Mutating a minibinder against a putative Se/S carrier protein

The target is a putative Se/S carrier protein-like domain-containing protein from Bacillota.

Target sequence: MNLDSYYVATFYSTNYALKCEKILKTKNLNIKLIPVPRQVSSNCGLAARFSPECLSIFLDLCKEGTIEVEGVYSVEKDGKSLTFTELDLT

Starting minibinder: PNIFIEMIFNKLRKYPDFGLSEKELEEYRKEVDEEFESFKKEDRGEASEILGGYGSMPKNYELESKEELIDFLENMIRDLRKLRKELQ

A model of the two together, with the target as the first chain:
């Protein structure tokens, strides 16, 4: 957790999260599964964290249907708290 | 006892430096066991799929703090409770 800003993707189920992680590792993208932060509402308690340099590729994979996510949030540190902003994926 | 619960808690014993004692982990284990046993037999397949997801942690998934360990445990329990409510 050394990043000042990062992204969190949520999933419909744990199977979606595991499938996402497996696919992204074959593409050599640096992703880590984490427990969903309490500030984020999700159907599933597992989420994926990734750094800003991965965002463009991540979103392209979502658009082409290679991975399927419930939502994506940008996370920024604001003093002692974190600010979560849901991205518009439409 | 569910096989995925055993797998999960065996893996979690590998994080003793976070400050959760064996007693604290056993208390969480009992809570997870109780939540699983509260499912009807016909619903336990779906409950096991949730537990299988948590037990199938990827090779590079590592809990990095006590807060993540607690979140892992609490999220797992919450997912089970949510599923049971949906199936009622």
């Amino acid at each position: 957790m050394n990043l000042d800003s990062y992204y969190v993707a949520t999933f419909y189920s744990t199977n979606y999260a595991l499938k996402c992680e497996k696919i992204l590792k074959t593409k050599n993208l640096n992703i880590k599964l984490i427990p969903v932060p309490r500030q984020v509402s999700s159907n599933c308690g597992l989420a994926a964290r990734f750094s800003p340099e991965c965002l463009s590729i991540f979103l392209d994979l979502c658009k082409e249907g290679t991975i399927e996510v419930e939502g994506v949030y940008s996370v920024e540190k604001d003093g002692k708290s974190l600010t979560f902003t849901e991205l518009d994926l439409t | 006892p569910n096989i995925f619960i055993e797998m999960i808690f065996n893996k979690l014993r590998k994080y003793p430096d976070f400050g959760l004692s064996e007693k604290e982990l056993e208390e969480y284990r009992k809570e997870v066991d109780e939540e699983f046993e509260s499912f009807k037999k016909e619903d336990r397949g779906e409950a096991s799929e949730i537990l299988g997801g948590y037990g199938s942690m990827p090779k590079n998934y590592e809990l990095e703090s006590k807060e993540e360990l607690i979140d892992f445990l609490e999220n797992m329990i919450r997912d089970l409770r949510k599923l049971r409510k949906e199936l009622q």

All structures and changes in binding here are computed, not measured.

E62M with N75R vs. the starting design: predicted to be much weaker. The binder's Glu62, in a loop, hydrogen-bonds through its backbone to target Lys32, while Asn75 in helix 4 bonds to the backbone of target Val36 and Gly45. The candidate has no reliable placement on the target. A long arginine may not fit where asparagine does, though the mutations are not tested separately. The start remains the working design.

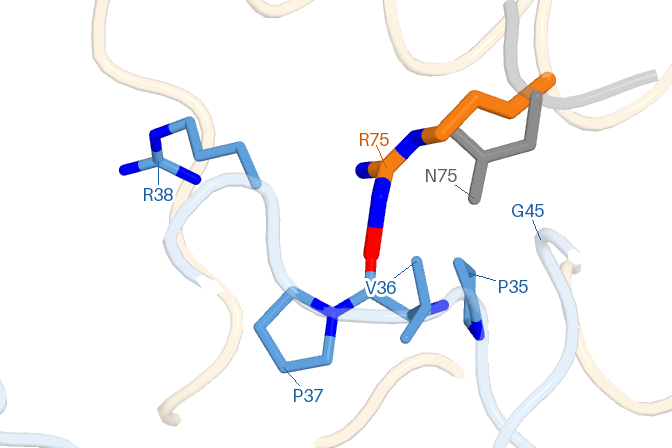
N75R near target Pro35, Val36, Arg38 and Gly45, with the old side chain gray, the new one orange and target residues blue. The close-ups each come from a single predicted structure, whose polar contacts are dashed; a bond that most other predictions lack is treated as absent in the text.

Against the working design, I50A with E68S is predicted to lose on binding. The binder's Ile50 in helix 3 only grazes target Thr14, and Glu68 in helix 4 brushes Lys32 and Pro35. With both shortened, the binding arrangement becomes uncertain. Such light contacts do not explain the loss, and neither mutation is kept.

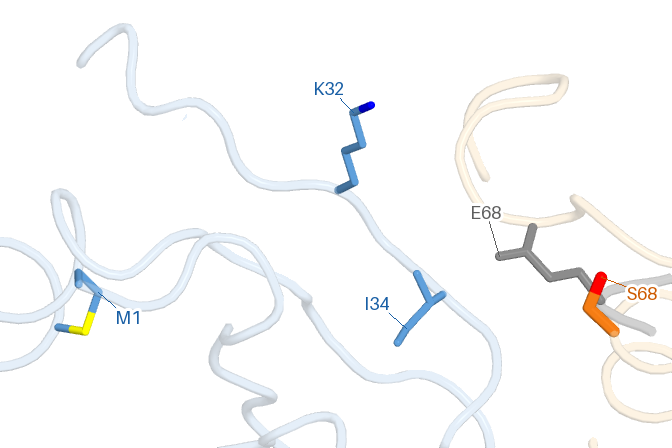
E68S near target Met1, Lys32 and Ile34.

With F72Q and D79E, both in helix 4, computed affinity drops sharply. Phe72 rests on the target's Pro35, and Asp79 hydrogen-bonds to the backbone of Gly45. The candidate cannot be placed with confidence and is discarded. Aromatic rings pack well against proline, so a polar glutamine may be a poor substitute.

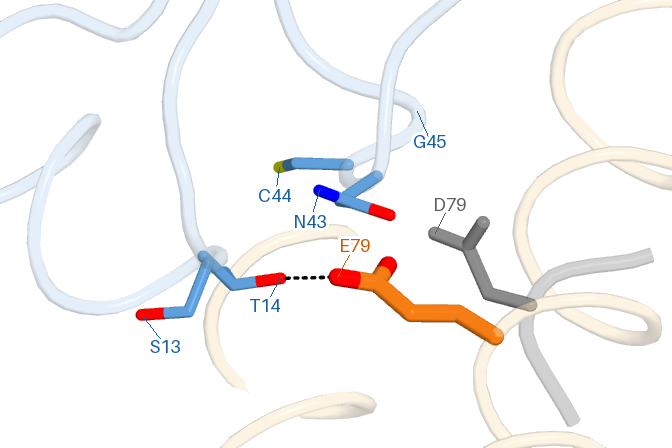
D79E near target Thr14, Asn43, Cys44 and Gly45.

M57F with Y61N vs. the working design: predicted to be much stronger. Met57 in helix 3 has no consistent contact, whereas phenylalanine packs against the target's strand residues Leu33, Ile34, Pro35 and Leu46. In the loop, Tyr61 simply lies against Leu33; asparagine keeps that contact and hydrogen-bonds to target Glu21 and the Leu33 backbone. Binder Ser56 also settles against Leu18. Covering a hydrophobic patch and satisfying polar groups could both help, and the pair enters the working design.

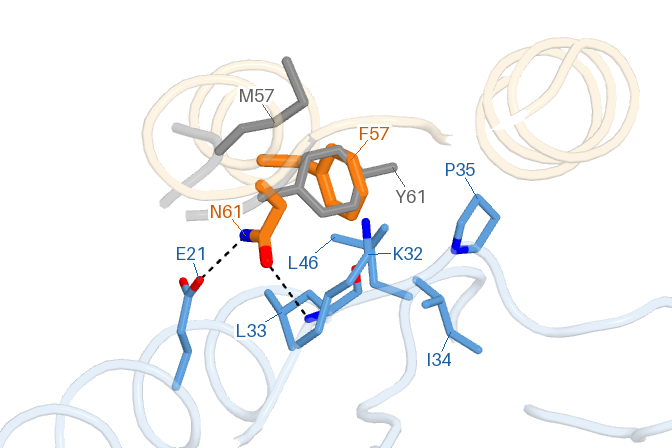
M57F and Y61N with target Glu21, Lys32, Leu33, Ile34, Pro35 and Leu46.

Against the working design, S56V with E68K is expected to lose heavily. Ser56 in helix 3 touches target Leu18, and Glu68 lies close to Lys32 and Arg49. No dependable complex emerges, so the pair is dropped. A lysine might be repelled by those positive neighbors, but this candidate cannot separate its effect from the valine's.

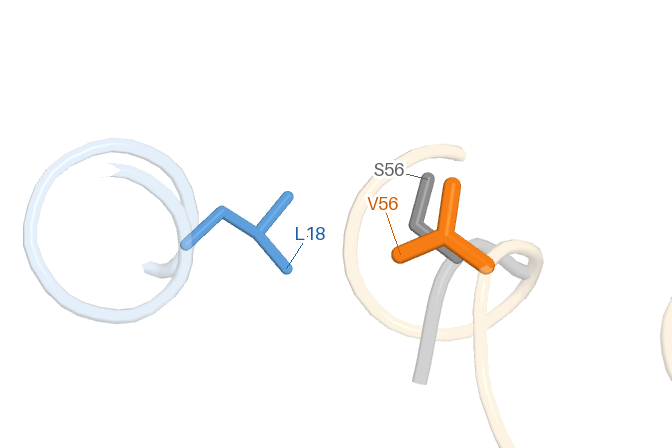
S56V near target Leu18, with the variant laid onto the earlier design's pose.

With E68I alone, predicted affinity falls steeply. Glutamate skirts the target's Lys32, Ile34, Pro35 and Arg49; isoleucine instead packs against Arg38 as the binder shifts. The binder's Glu62 and Glu64 lose their hold on Lys32, including a salt bridge. A hydrophobic, branched side chain seems ill suited to this partly charged surface, and Glu68 stays. Even a lightly touching residue can influence the whole arrangement.

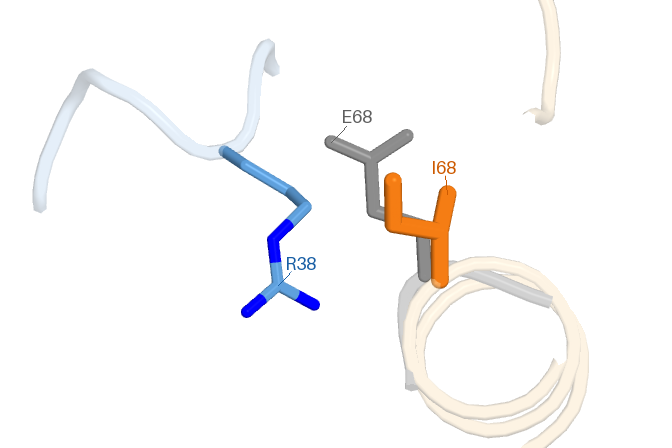
E68I with target Arg38, the old binder laid onto the new pose.

G53A vs. the working design: predicted to be stronger. Gly53 in helix 3 scarcely reaches the target, while alanine's methyl group packs against Thr14 and Leu18 on a target helix. Binder Tyr54 gives up its contact with Thr14, and Ser56 its packing on Leu18. The methyl probably fills a small gap, and alanine also favors a helix more than glycine does. The mutation is carried forward.

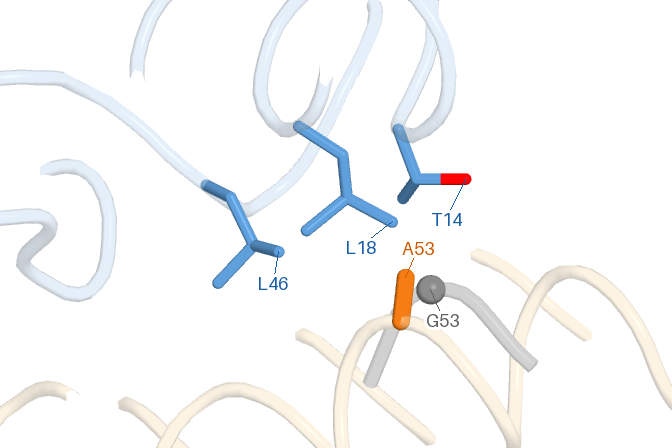
G53A with target Thr14, Leu18 and Leu46.

Against the working design, N10D likely ties on predicted binding. Neither asparagine nor aspartate at this helix 1 position makes a lasting contact with the target, so the added charge has no evident partner there. Asn10 is retained.

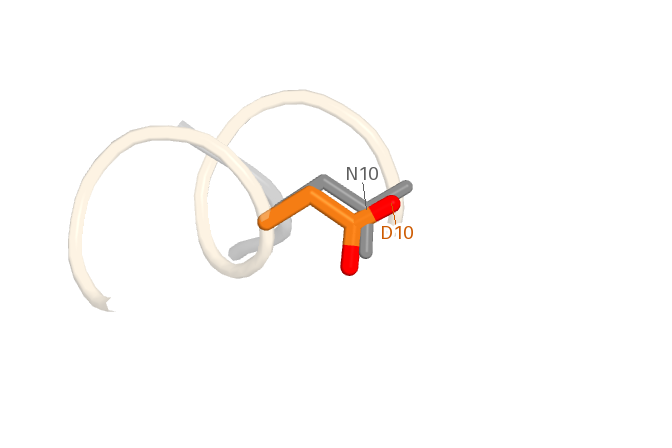
N10D, with no target residue close enough to be drawn.

With F57L and E68K, affinity is expected to decrease greatly. Leucine reaches the same hydrophobic target residues as Phe57, but Lys68 lies against Arg38 and the binder moves. Binder Glu49 and Glu62 form new salt bridges to target Lys22 and Arg49, while Ala53 leaves Thr14 and Leu18, and Asn61 loses its bond to Glu21. The shift recalls E68I, which casts suspicion on position 68 without clearing the leucine. Both mutations are set aside.

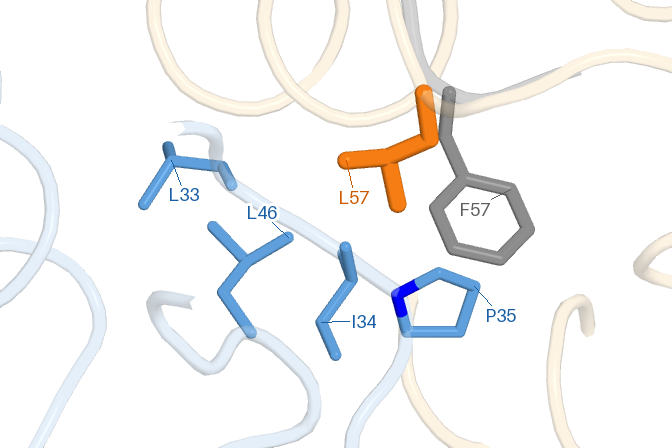
F57L with target Leu33, Ile34, Pro35 and Leu46, the old binder laid onto the new pose.

D79E vs. the working design: predicted to be equivalent. The longer acid keeps the hydrogen bond to the target's Gly45 backbone but no longer packs against Cys44. Elsewhere, binder Glu67 gains a salt bridge to Arg38, while contacts made by Asn61, Asp71 and Lys82 lapse. Asp79 stays. This tolerance suggests that F72Q drove the earlier loss when paired with D79E, although the working design has since changed.

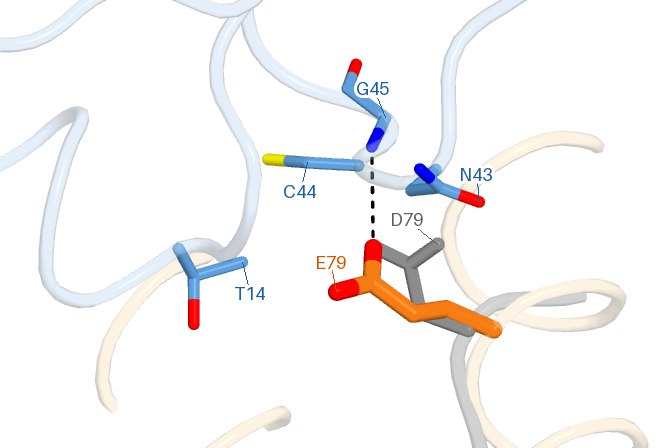
D79E with target Thr14, Asn43, Cys44 and Gly45.

Against the working design, E64D with E68P loses by a wide margin in the prediction. Glu64, in the loop, forms salt bridges with target Lys32 and Arg49; the shorter aspartate holds neither. Pro68 only skims Arg38, and in the shifted complex binder Phe57 loses Leu33 and Leu46. Shorter reach at 64 or proline's distortion of helix 4 could be responsible. The working design is unchanged.

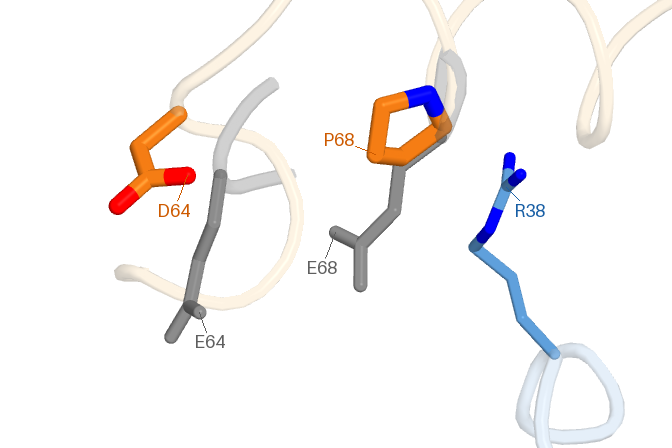
E64D and E68P with target Arg38, the old binder laid onto the new pose.

With A53F and F57L, modelled affinity falls a long way. Ala53 fits against target Thr14 and Leu18, and Phe57 covers the patch from Leu33 to Pro35 together with Leu46. The candidate finds no convincing position and is not kept. A ring at 53 may overfill a space suited to a methyl, while leucine offers less surface at 57.

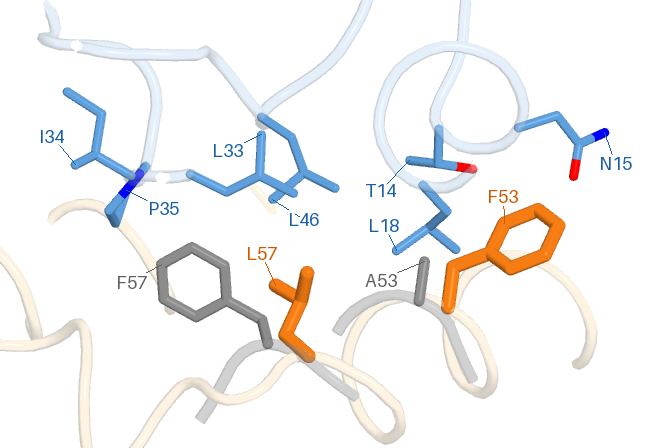
F57L and A53F near target Thr14, Leu18, Leu33, Ile34, Pro35 and Leu46.

Y54A with E68L vs. the working design: predicted to be much weaker. Alanine removes the helix 3 ring that packs against target Leu46, and leucine puts a hydrophobic group near Lys32, much as isoleucine did. Either could account for the lack of a trustworthy complex, and neither goes forward.

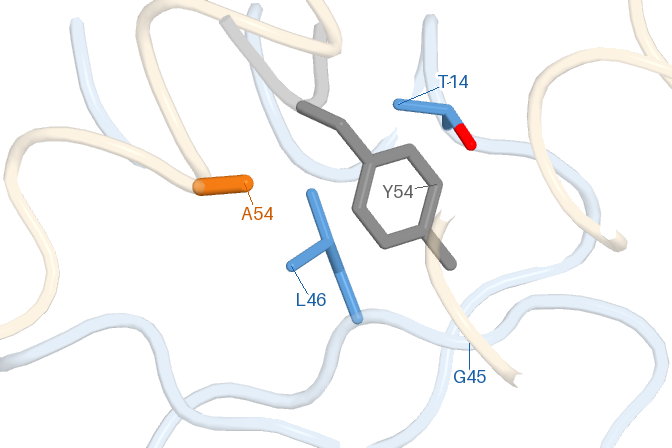
Y54A near target Thr14, Gly45 and Leu46.

Against the working design, N75I with D79E is predicted to lose badly, and the candidate is discarded. Its position on the target is unresolved. Because D79E alone makes little difference on this same design, N75I is the likely cause. Isoleucine's side chain cannot supply the hydrogen bonds that Asn75 makes to the target backbone at Val36 and Gly45.

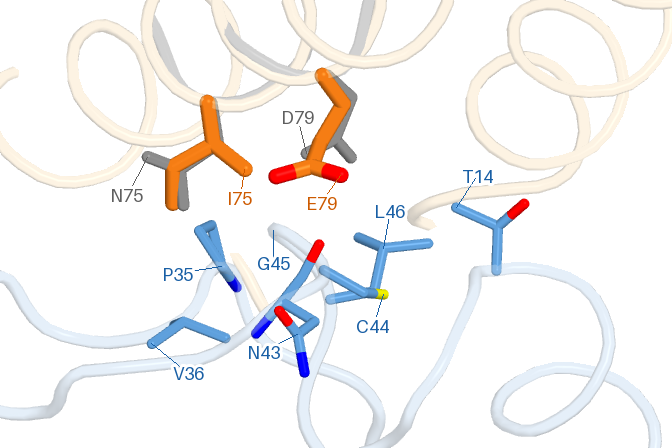
D79E and N75I near target Val36, Cys44 and Gly45, with the variant laid onto the earlier design's pose.

With E62P and E68Q, computed affinity increases. Pro62 keeps the backbone hydrogen bond to target Lys32 and may stiffen the binder's loop. Gln68 packs against Pro35, which glutamate only brushed. Glutamine preserves glutamate's shape and remains polar, unlike the hydrophobic replacements, and it adds no positive charge. Their separate contributions are unknown, and both join the working design.

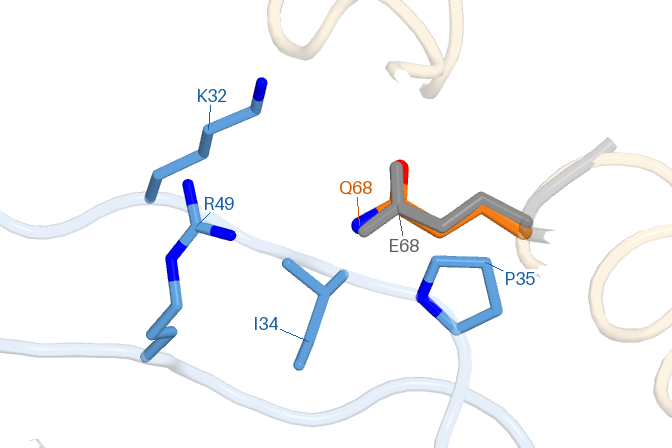
E68Q with target Lys32, Ile34, Pro35 and Arg49.

A53Q with F57Y vs. the working design: predicted to be far weaker. Glutamine brings polar bulk to the small space by target Thr14 and Leu18, and tyrosine adds a hydroxyl to the ring covering the Leu33 patch. No clear binding arrangement results. Crowding or a buried polar group could explain this, and Ala53 and Phe57 remain.

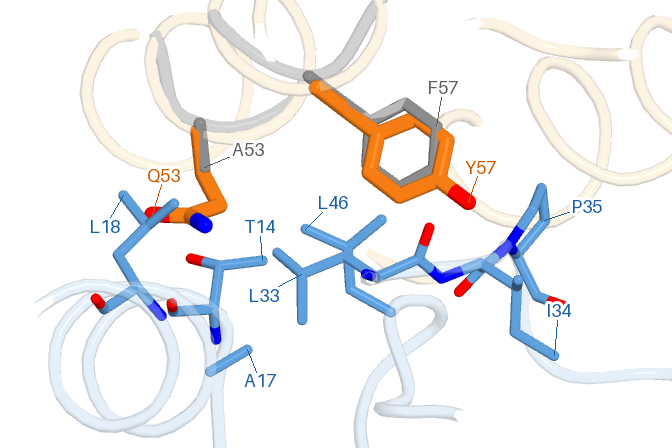
F57Y and A53Q near target Thr14, Leu18, Leu33, Pro35 and Leu46, with the variant laid onto the earlier design's pose.

Against the working design, K11Y with S56V wins on predicted binding. Position 11 in helix 1 has no regular target contact before or after, and Val56 loses serine's faint touch on Leu18. The contacts do not explain the gain. Both mutations are adopted, and valine's acceptance here points to E68K as the likelier problem in their earlier pairing.

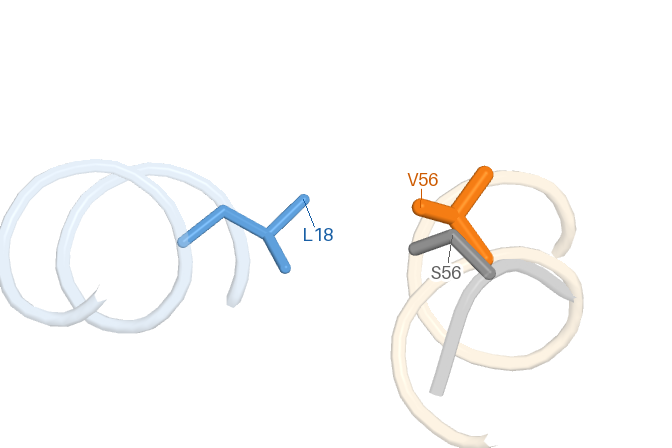
S56V near target Leu18.

With Y54V and F72V, affinity is expected to drop substantially. Val54 no longer reaches target Leu46, although Val72 still touches Pro35. Binder Ile70 and Asp71 gain contacts around Pro37 and Arg38, but Ala53 loses Leu18 and Asn75 loses Gly45. The aromatic rings may help seat their neighbors as well as making contacts themselves. The working design stays as it is.

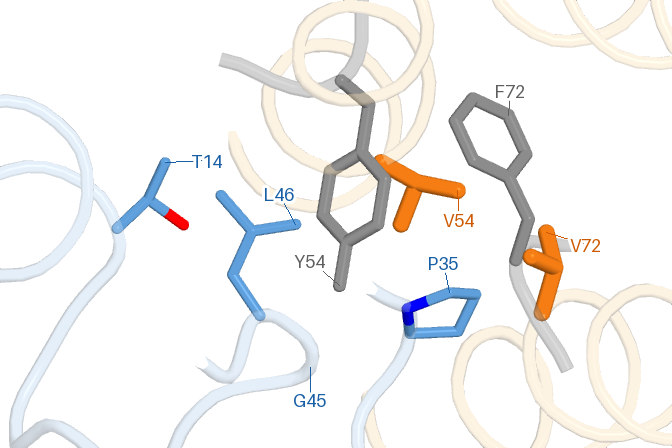
Y54V and F72V with target Thr14, Pro35, Gly45 and Leu46.

The best design overall carries K11Y, G53A, S56V, M57F, Y61N, E62P and E68Q. It is predicted to bind much more strongly than the start, with a confidently modelled interface.

Final minibinder: PNIFIEMIFNYLRKYPDFGLSEKELEEYRKEVDEEFESFKKEDRGEASEILGAYGVFPKNNPLESKEQLIDFLENMIRDLRKLRKELQ

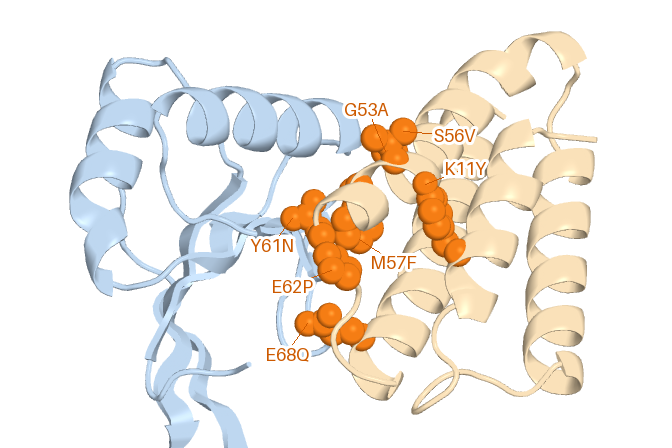
The whole final complex, with the target pale blue, the binder pale orange and side chains that differ from the start as orange spheres.

For this target, the predictions favor aromatic cover of the hydrophobic surface: binder Phe57 against target Leu33, Ile34, Pro35 and Leu46, Tyr54 against Leu46, and Phe72 against Pro35. Beside target Thr14 and Leu18, they favor a small alanine at 53. Candidates that shrink the rings or enlarge the alanine fare poorly, though all carry paired mutations.

Around that core, the predictions favor well-placed polar groups. Binder Asn61 bonds to target Glu21 and the Leu33 backbone, the backbone at 62 bonds to Lys32, and Glu64 reaches Arg49. Along helix 4, Asn75 bonds to the target backbone at Val36 and Gly45, supported by either acid at 79 and by Lys82 at Ser42. Position 68 suits glutamine or glutamate. The choices to avoid are isoleucine at 68 and, on the less direct evidence of paired mutations, leucine, lysine, proline or serine there, a shorter acid at 64, and isoleucine or arginine in place of Asn75.